Mutating a minibinder against a bacterial flavodoxin-like protein

The target is a bacterial flavodoxin-like fold domain-containing protein.

Target sequence: MTTTIIYAHPYEKSFNHAILQRVEALLQAKGENYRVTDLCADGFNPVYSKEELALFSKGQSLDPLVQRYLQELQESRRLIFIFPIWWADMPAIVKGYLDKVLLKTVAYRENKVGLLEGLLNLDEALVISTSTAPTFYLKYFCGNTIGRAMLGHTLKGVGAKKRRWVNCGRANLVSDEKRQAFLDSLEKHI

Starting binder sequence: MTMTEIITRIQSKYGFSVAKTDEEREKIIDLLDDVADSSDDETDEVNEAFLEKVQELIDYFEELKQ

Predicted complex (target, then binder):
Amino acid sequence: MTTTIIYAHPYEKSFNHAILQRVEALLQAKGENYRVTDLCADGFNPVYSKEELALFSKGQSLDPLVQRYLQELQESRRLIFIFPIWWADMPAIVKGYLDKVLLKTVAYRENKVGLLEGLLNLDEALVISTSTAPTFYLKYFCGNTIGRAMLGHTLKGVGAKKRRWVNCGRANLVSDEKRQAFLDSLEKHI
Amino acid sequence: MTMTEIITRIQSKYGFSVAKTDEEREKIIDLLDDVADSSDDETDEVNEAFLEKVQELIDYFEELKQ
């Protein structure tokens, strides 16, 4: 089984980086093949140009990073995202990954009524995130954007069979013990 | 009734003003996150685990009102 981790945080000393290290350790302990795609370190550009957009429906990209990301995604059986929640949603660079990598005819196709049919062979898509807001606030007062839009529409639409969201709420305010407990709890998801 | 409707009604009835201390606010937030962890991320199905956590939250709010 090959797992692709999409990591999106510019700051190495962040709690998101600690989450990445924990997930890597768990996968290594299980002897699972995995790769880490660090969008910030790669300098990934989330913004479409006119030329890039013209190729979208053909399943093509001018960006070598997009070409590599899509090939790696096609080889993957599990997809794990690690990112902070910004403004009750994913950061722009993660949205850019979804916008530019999930190319038509390669990741999905549309049926006659415009609904998505997934072409990827993902057994699972897992989002592990951190937020200043509590998790209940994101789910019940901010529209559950990760659960309903990112996972329930987009990742389902490209073929992810199981979809889960795990969030560490109030990550900047909770004790070191509570942050460690969150890291320990990741074993049941990995 | 959906999980979203249940939680929205509880928050409308109690809000955060019931808690008088930071410790009480922390407990409410922990209970609300337990409820969120019991909910299905993609469906609004009500199940026994979710209802147990909702009841625990309601019980704590009622304690604070006294």

All structures and effects on binding described here are computed predictions, not measurements.

If D41E is applied to the starting binder, binding is predicted to go down. Asp41, in the loop after the binder's second helix, forms a salt bridge with target Lys139. Glutamate keeps the charge and adds one methylene group, yet the mutant cannot be placed reliably on the target. Negative charge alone is apparently not enough here, and the starting design remains the running best.

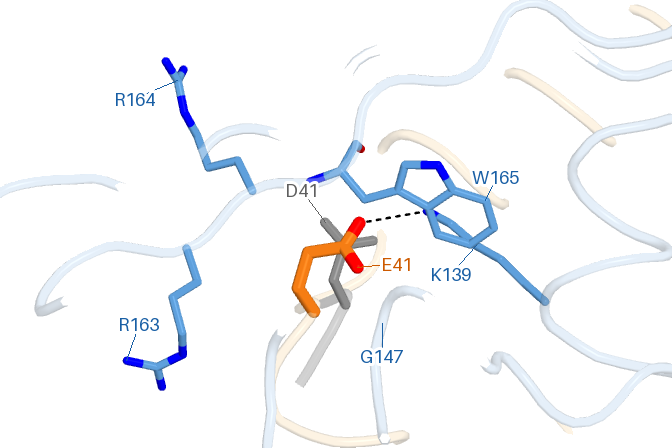
D41E beside target Lys139, Arg163 and Trp165, with the old side chain gray, the new one orange and target residues blue. Throughout, dashed lines are the polar contacts of just the one model drawn; the text goes by what most predictions agree on, which may be fewer bonds.

D41P is likely to be highly beneficial for binding relative to the running best. Proline gives up the bridge to target Lys139, but packs against target Trp165 and makes a backbone hydrogen bond to Asn144. In the binder's first helix, Met3 and Thr4 now reach target Tyr140 and Ile7 reaches Phe141, while the contacts of binder Gln11 with Phe141 and Asp44 with Arg148 disappear. The proline ring restricts the backbone and offers a compact nonpolar surface, so it may hold the loop in a shape that fits the target. This mutant becomes the running best.

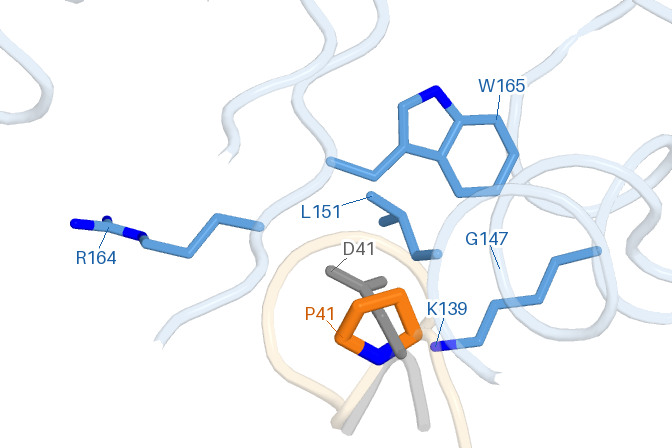
D41P with target Lys139, Leu151, Arg164 and Trp165.

The E26D mutant, built from the running best, is predicted to be a much weaker binder. Glu26, in the second helix, only grazes target Arg170 and Lys178, whereas the shorter aspartate forms a salt bridge with Arg170. However, the binder shifts. Its Pro41 gains contacts around target Lys139 and Tyr140, but Ile7 leaves Phe141, Val35 leaves Tyr140, and Ser39 loses a hydrogen bond to Lys139. In this background, the new bridge seems to come at the expense of the wider fit, and the mutation is dropped.

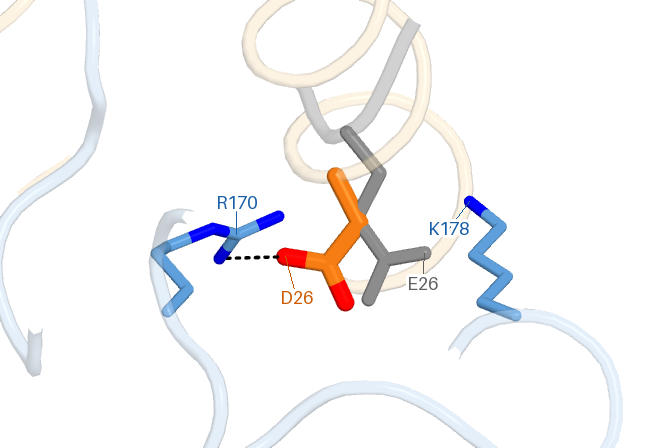
E26D with target Arg170 and Lys178.

T4V+L32A+P41L+E42L presumably makes the binder far inferior to the running best. Binder Val4 largely loses the packing that threonine had on target Tyr140, although Ala32 still touches Phe136. In the loop, Leu41 keeps the contacts with target Asn144 and Trp165 but lacks proline's rigidity, and Leu42 packs against Arg163 without glutamate's salt bridge. Hydrogen bonds from binder Ala36 and Ser39 to Lys139 also vanish. The greasier loop may be a poor exchange for these polar contacts, but no single mutation can be blamed, and none is kept.

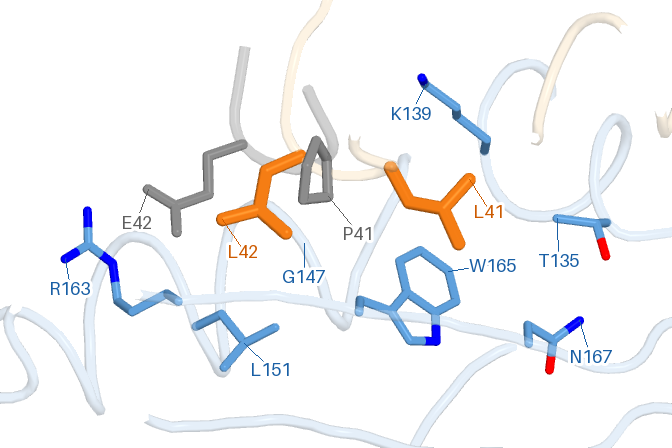
E42L and P41L with target Lys139, Leu151, Arg163 and Trp165.

For T4K+F16Y+L32E+D44E, predicted affinity is severely compromised. Binder Lys4 scarcely reaches target Tyr140, and Tyr16, in a loop, loses the packing that phenylalanine had on Phe136. Glu32 still lies against Phe136, but puts a charge where leucine offered a nonpolar surface. Binder Glu44 gains a salt bridge to Arg148, while Asp30 loses one to Arg170. Poorer coverage of the target's aromatic rings is a plausible cause, and the set is discarded.

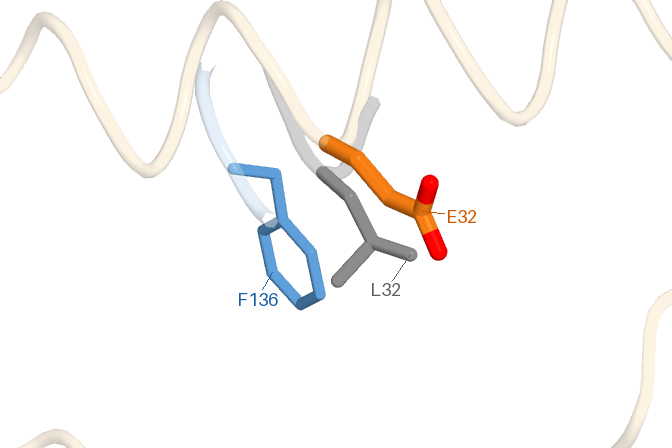
L32E with target Phe136.

The model suggests that D33S leaves affinity much lower than before. Asp33, in the binder's second helix, packs against target Pro134 and Thr135 and hydrogen bonds to the backbone of Thr135 and Phe136. These last two residues begin a helix, where exposed backbone NH groups are well suited to a carboxylate. Serine is shorter and uncharged, and with it no dependable binding position emerges. Asp33 stays.

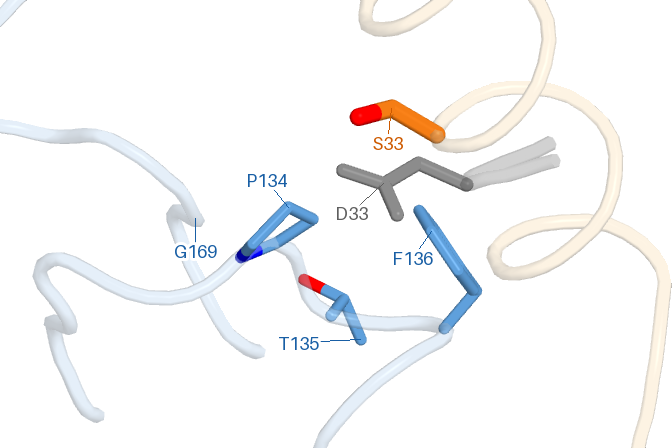
D33S with target Pro134, Thr135 and Phe136.

If D33A is applied instead, binding is expected to fall sharply. Alanine favors helices, but its methyl group cannot accept the hydrogen bonds that aspartate takes from the target backbone. The complex again has no well-defined arrangement. Together, the two substitutions suggest that Asp33 is an anchor, and it is retained.

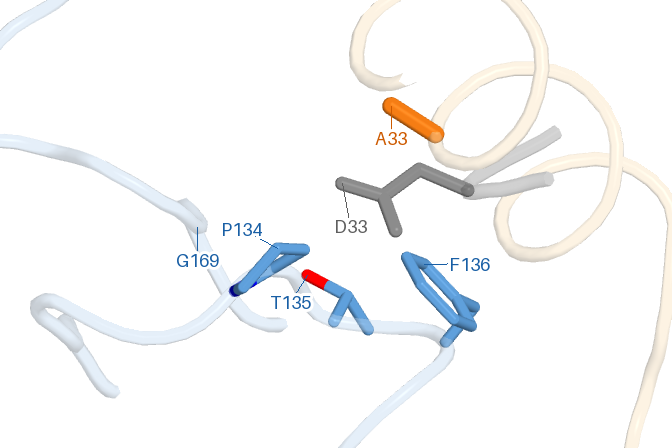
D33A with target Pro134, Thr135 and Phe136.

M3Q is likely beneficial for binding relative to the running best. Met3, in the first helix, simply packs on target Tyr140. Glutamine, of similar length, preserves that packing and adds a hydrogen bond, which suits a residue with both an aromatic ring and a hydroxyl group. Binder Pro41 also gains contact with target Leu151 and Arg164, although Ser39 loses its hydrogen bonds to Lys139 and Tyr140. The gains apparently outweigh the losses, and the running best now carries D41P+M3Q.

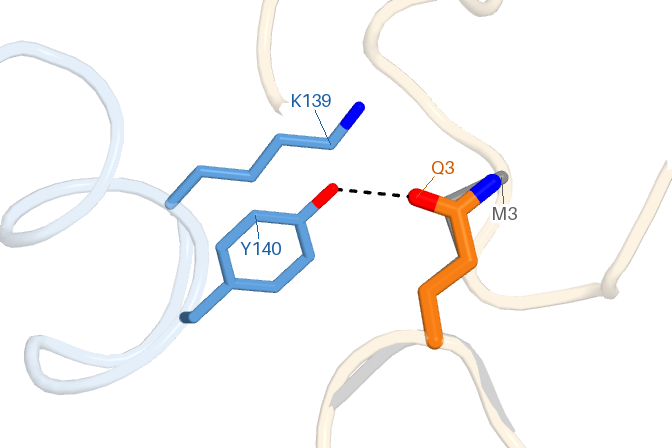
M3Q with target Lys139 and Tyr140.

The E26D mutant, rebuilt from this new running best, is predicted to bind far more weakly. Here binder Glu26 already forms a salt bridge with target Arg170. Aspartate keeps it and adds a backbone hydrogen bond, but the binder moves again, and Gln3, Ile7 and Phe16 lose their packing on target Tyr140, Phe141 and Phe136, respectively. As before, a better local contact accompanies losses elsewhere, so Glu26 is kept.

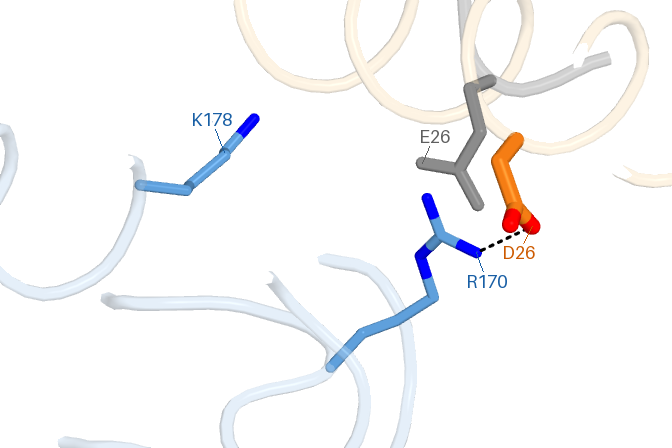
E26D with target Arg170 and Lys178.

E56A presumably leaves binding on par with the running best. Position 56 lies in the binder's third helix, and neither glutamate nor alanine makes steady contact with the target. The removed charge thus has no interface partner to lose, and the running best is unchanged.

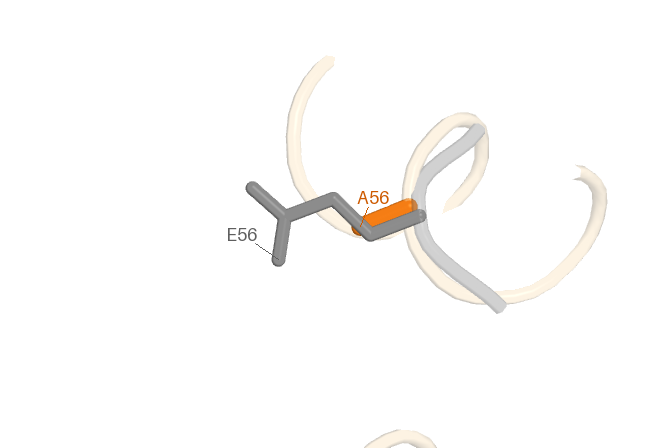
E56A, with no target residue near enough to be drawn.

With Q3P+T8I+P41D+A49D, predicted affinity is compromised. Binder Pro3 loses glutamine's hydrogen bond and most of its packing on target Tyr140, while Ile8 gains packing on Phe141 and position 49 stays out of contact. Asp41 recovers the bridge to target Lys139 and hydrogen bonds to the backbones of Asn144 and Trp165, but no longer packs on Leu151 or Arg164. Binder Ser39 regains its hydrogen bonds too. The extra polar contacts do not appear to compensate for replacing both Gln3 and Pro41, and the mutant is set aside.

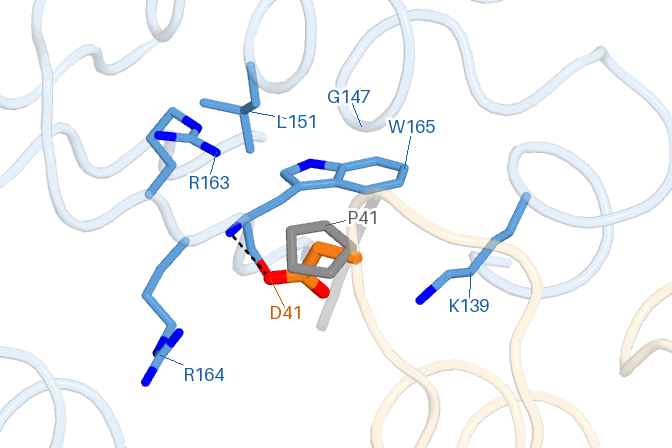
P41D with target Lys139, Leu151, Arg164 and Trp165.

The model suggests that I29W+D30F+L32A+D37F leaves affinity far below that of the running best. All four positions lie in the second helix. Beforehand, binder Ile29 packs on target Pro134 and Arg170, Asp30 bridges to Arg170 and Lys178, Leu32 packs on Phe136, and Asp37 brushes Thr135. The mutant finds no convincing position on the target. Crowding by aromatic rings and loss of charge pairing could both contribute, and none of these mutations is carried forward.

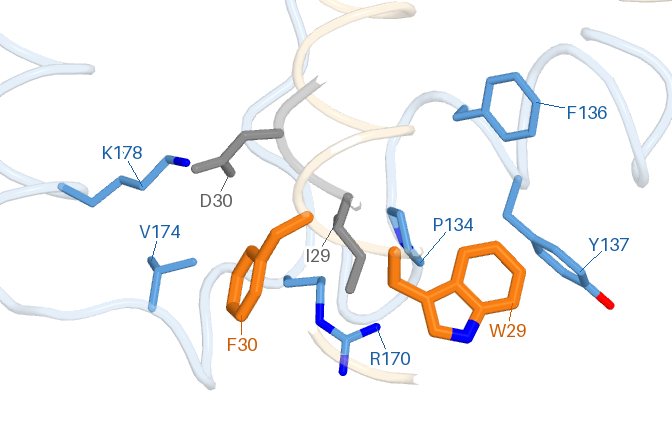
I29W and D30F with target Pro134, Phe136, Arg170 and Lys178.

If F61M is applied, binding is predicted to stay about flat. Neither phenylalanine nor methionine at this third-helix position has lasting contact with the target. Binder Val35 loses its packing on target Tyr140, with little apparent consequence. Phe61 remains in the running best.

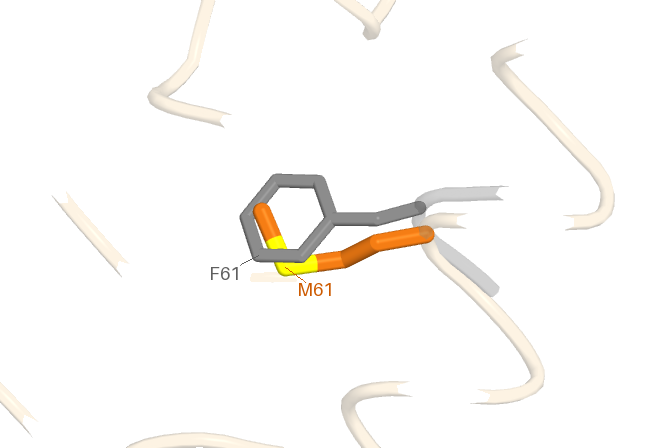
F61M, with no target residue within drawing range.

E26A+I29K+L32I+A36K is likely very detrimental to binding relative to the running best. Binder Ala26 cannot form glutamate's salt bridge with target Arg170, and Lys29 puts a positive charge where isoleucine packed against that arginine. Ile32 reshapes a side chain that rested on target Phe136, and Lys36 replaces a small alanine lying against Thr135 and Phe136, close to Lys139. The model cannot settle on a complex, so repulsion and crowding are only inferred causes. The set is rejected.

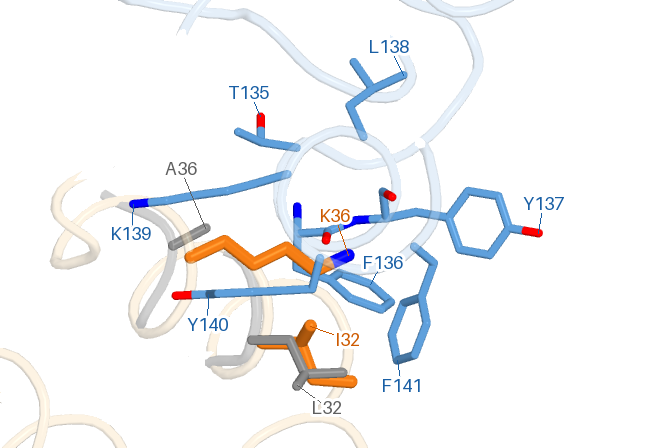
A36K and L32I, laid onto the earlier design's pose, with target Thr135, Phe136, Lys139 and Tyr140.

The E26P+L32I+D33E+D40H mutant is expected to be a far weaker binder than the running best. Binder Pro26 loses the bridge to target Arg170 and may distort the second helix, where Ile29 loses contact with Pro134 and Asp30 its bridge to Arg170. Ile32 still packs on target Phe136, and His40, like aspartate, only skims Lys139. Glu33 preserves the hydrogen bonds to the target backbone and adds one to Thr135. This supports the role of a carboxylate at position 33, but does not show whether glutamate alone would be tolerated. The running best stands.

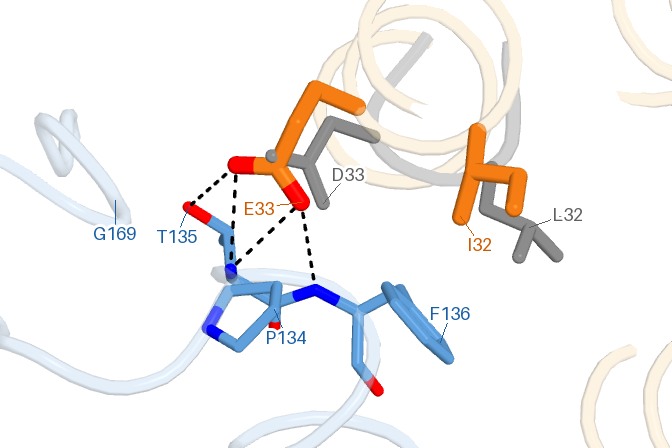
D33E and L32I with target Pro134, Thr135 and Phe136.

Q11M+E26D+V35A+D40P presumably makes the binder superior to the running best. Binder position 11 makes no steady contact before or after, Asp26 maintains the bridge to target Arg170, and Pro40 only grazes Lys139, as aspartate did. Ala35 gives up most of valine's packing on target Tyr140, but neighboring Ala36 now contacts that ring. Binder Pro41 gains Arg163, while Phe16 leaves Phe136 and Ala36 leaves Thr135. Adjacent prolines may stiffen the loop, but the contacts do not clearly explain the gain, and no mutation can take sole credit. E26D, predicted to be very harmful alone, evidently depends on its context. All four mutations enter the running best.

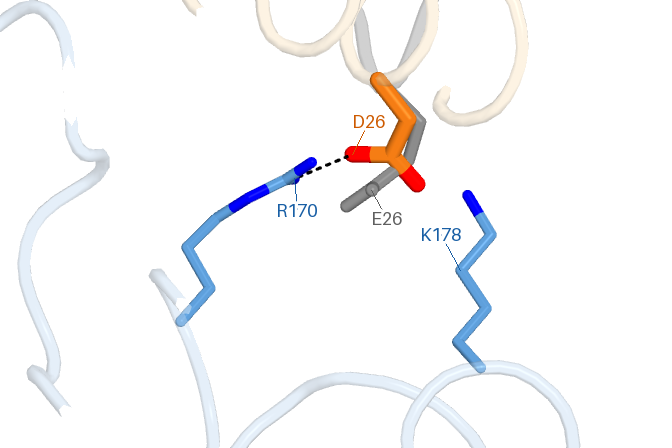
E26D with target Arg170 and Lys178.

For Q3D+D33W+P41K+E42Q, predicted affinity is greatly compromised. Binder Asp3 shortens the side chain that engaged target Tyr140, and Trp33 removes the carboxylate that met the backbone of Thr135 and Phe136. Lys41 replaces the proline packed against Trp165 and brings positive charge near Arg163, while Gln42 cannot form glutamate's salt bridge with that arginine. No credible complex is obtained. Losing Asp33 might suffice to explain this, given the earlier single mutants, and the set is not kept.

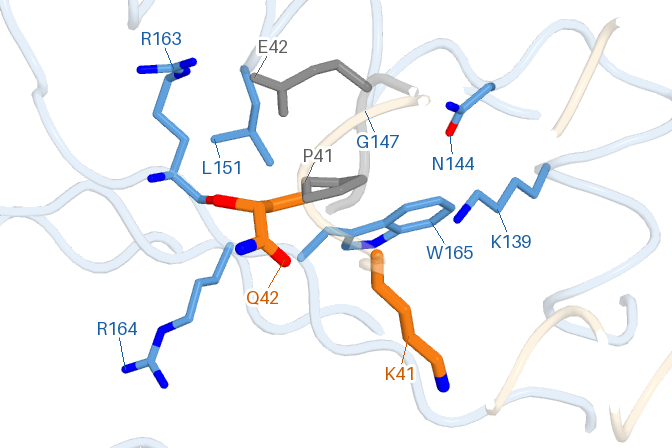
P41K and E42Q with target Lys139, Asn144, Arg163 and Trp165.

The best design overall carries M3Q+Q11M+E26D+V35A+D40P+D41P. It has a confidently modelled interface and is predicted to bind far better than the starting design.

Final binder sequence: MTQTEIITRIMSKYGFSVAKTDEERDKIIDLLDDAADSSPPETDEVNEAFLEKVQELIDYFEELKQ

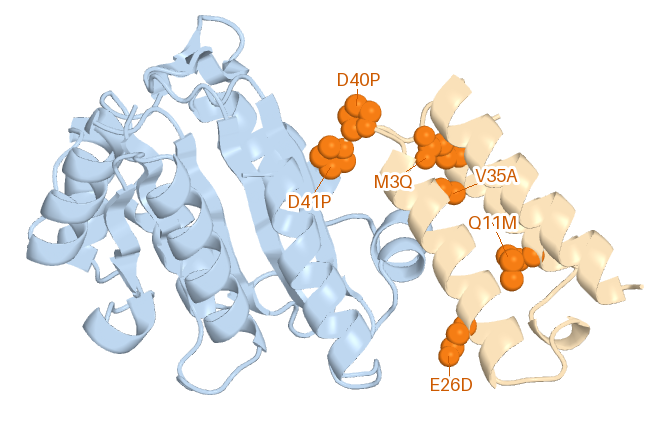
The final complex, with the target pale blue, the binder pale orange and side chains that differ from the start as orange spheres.

For this target, the predictions favor a carboxylate at binder position 33, with aspartate best supported, facing the backbone of target Thr135 and Phe136. They also favor proline at 41, against target Leu151 and the Arg163 to Trp165 strand, and glutamine at 3, which both packs on and hydrogen bonds to target Tyr140. These choices rest on single mutations.

Support for the rest comes mainly from contacts and combined mutations. Binder Thr4, Ile7, Leu32 and a small Ala36 cover the target's aromatic patch of Phe136, Tyr140 and Phe141, while Ile29 packs on Pro134 and Arg170. Acidic binder residues at 26 and 30 meet target Arg170, the latter also Lys178, and Glu42 meets Arg163. Aspartate at 26 is favored only in the company of Q11M+V35A+D40P.

The predictions disfavor removing the carboxylate at 33, placing lysines or bulky rings along the contacting face of the second helix, putting proline within that helix, and gaining a salt bridge at the cost of broader packing. The tested changes at 56 and 61, away from the interface, make little predicted difference.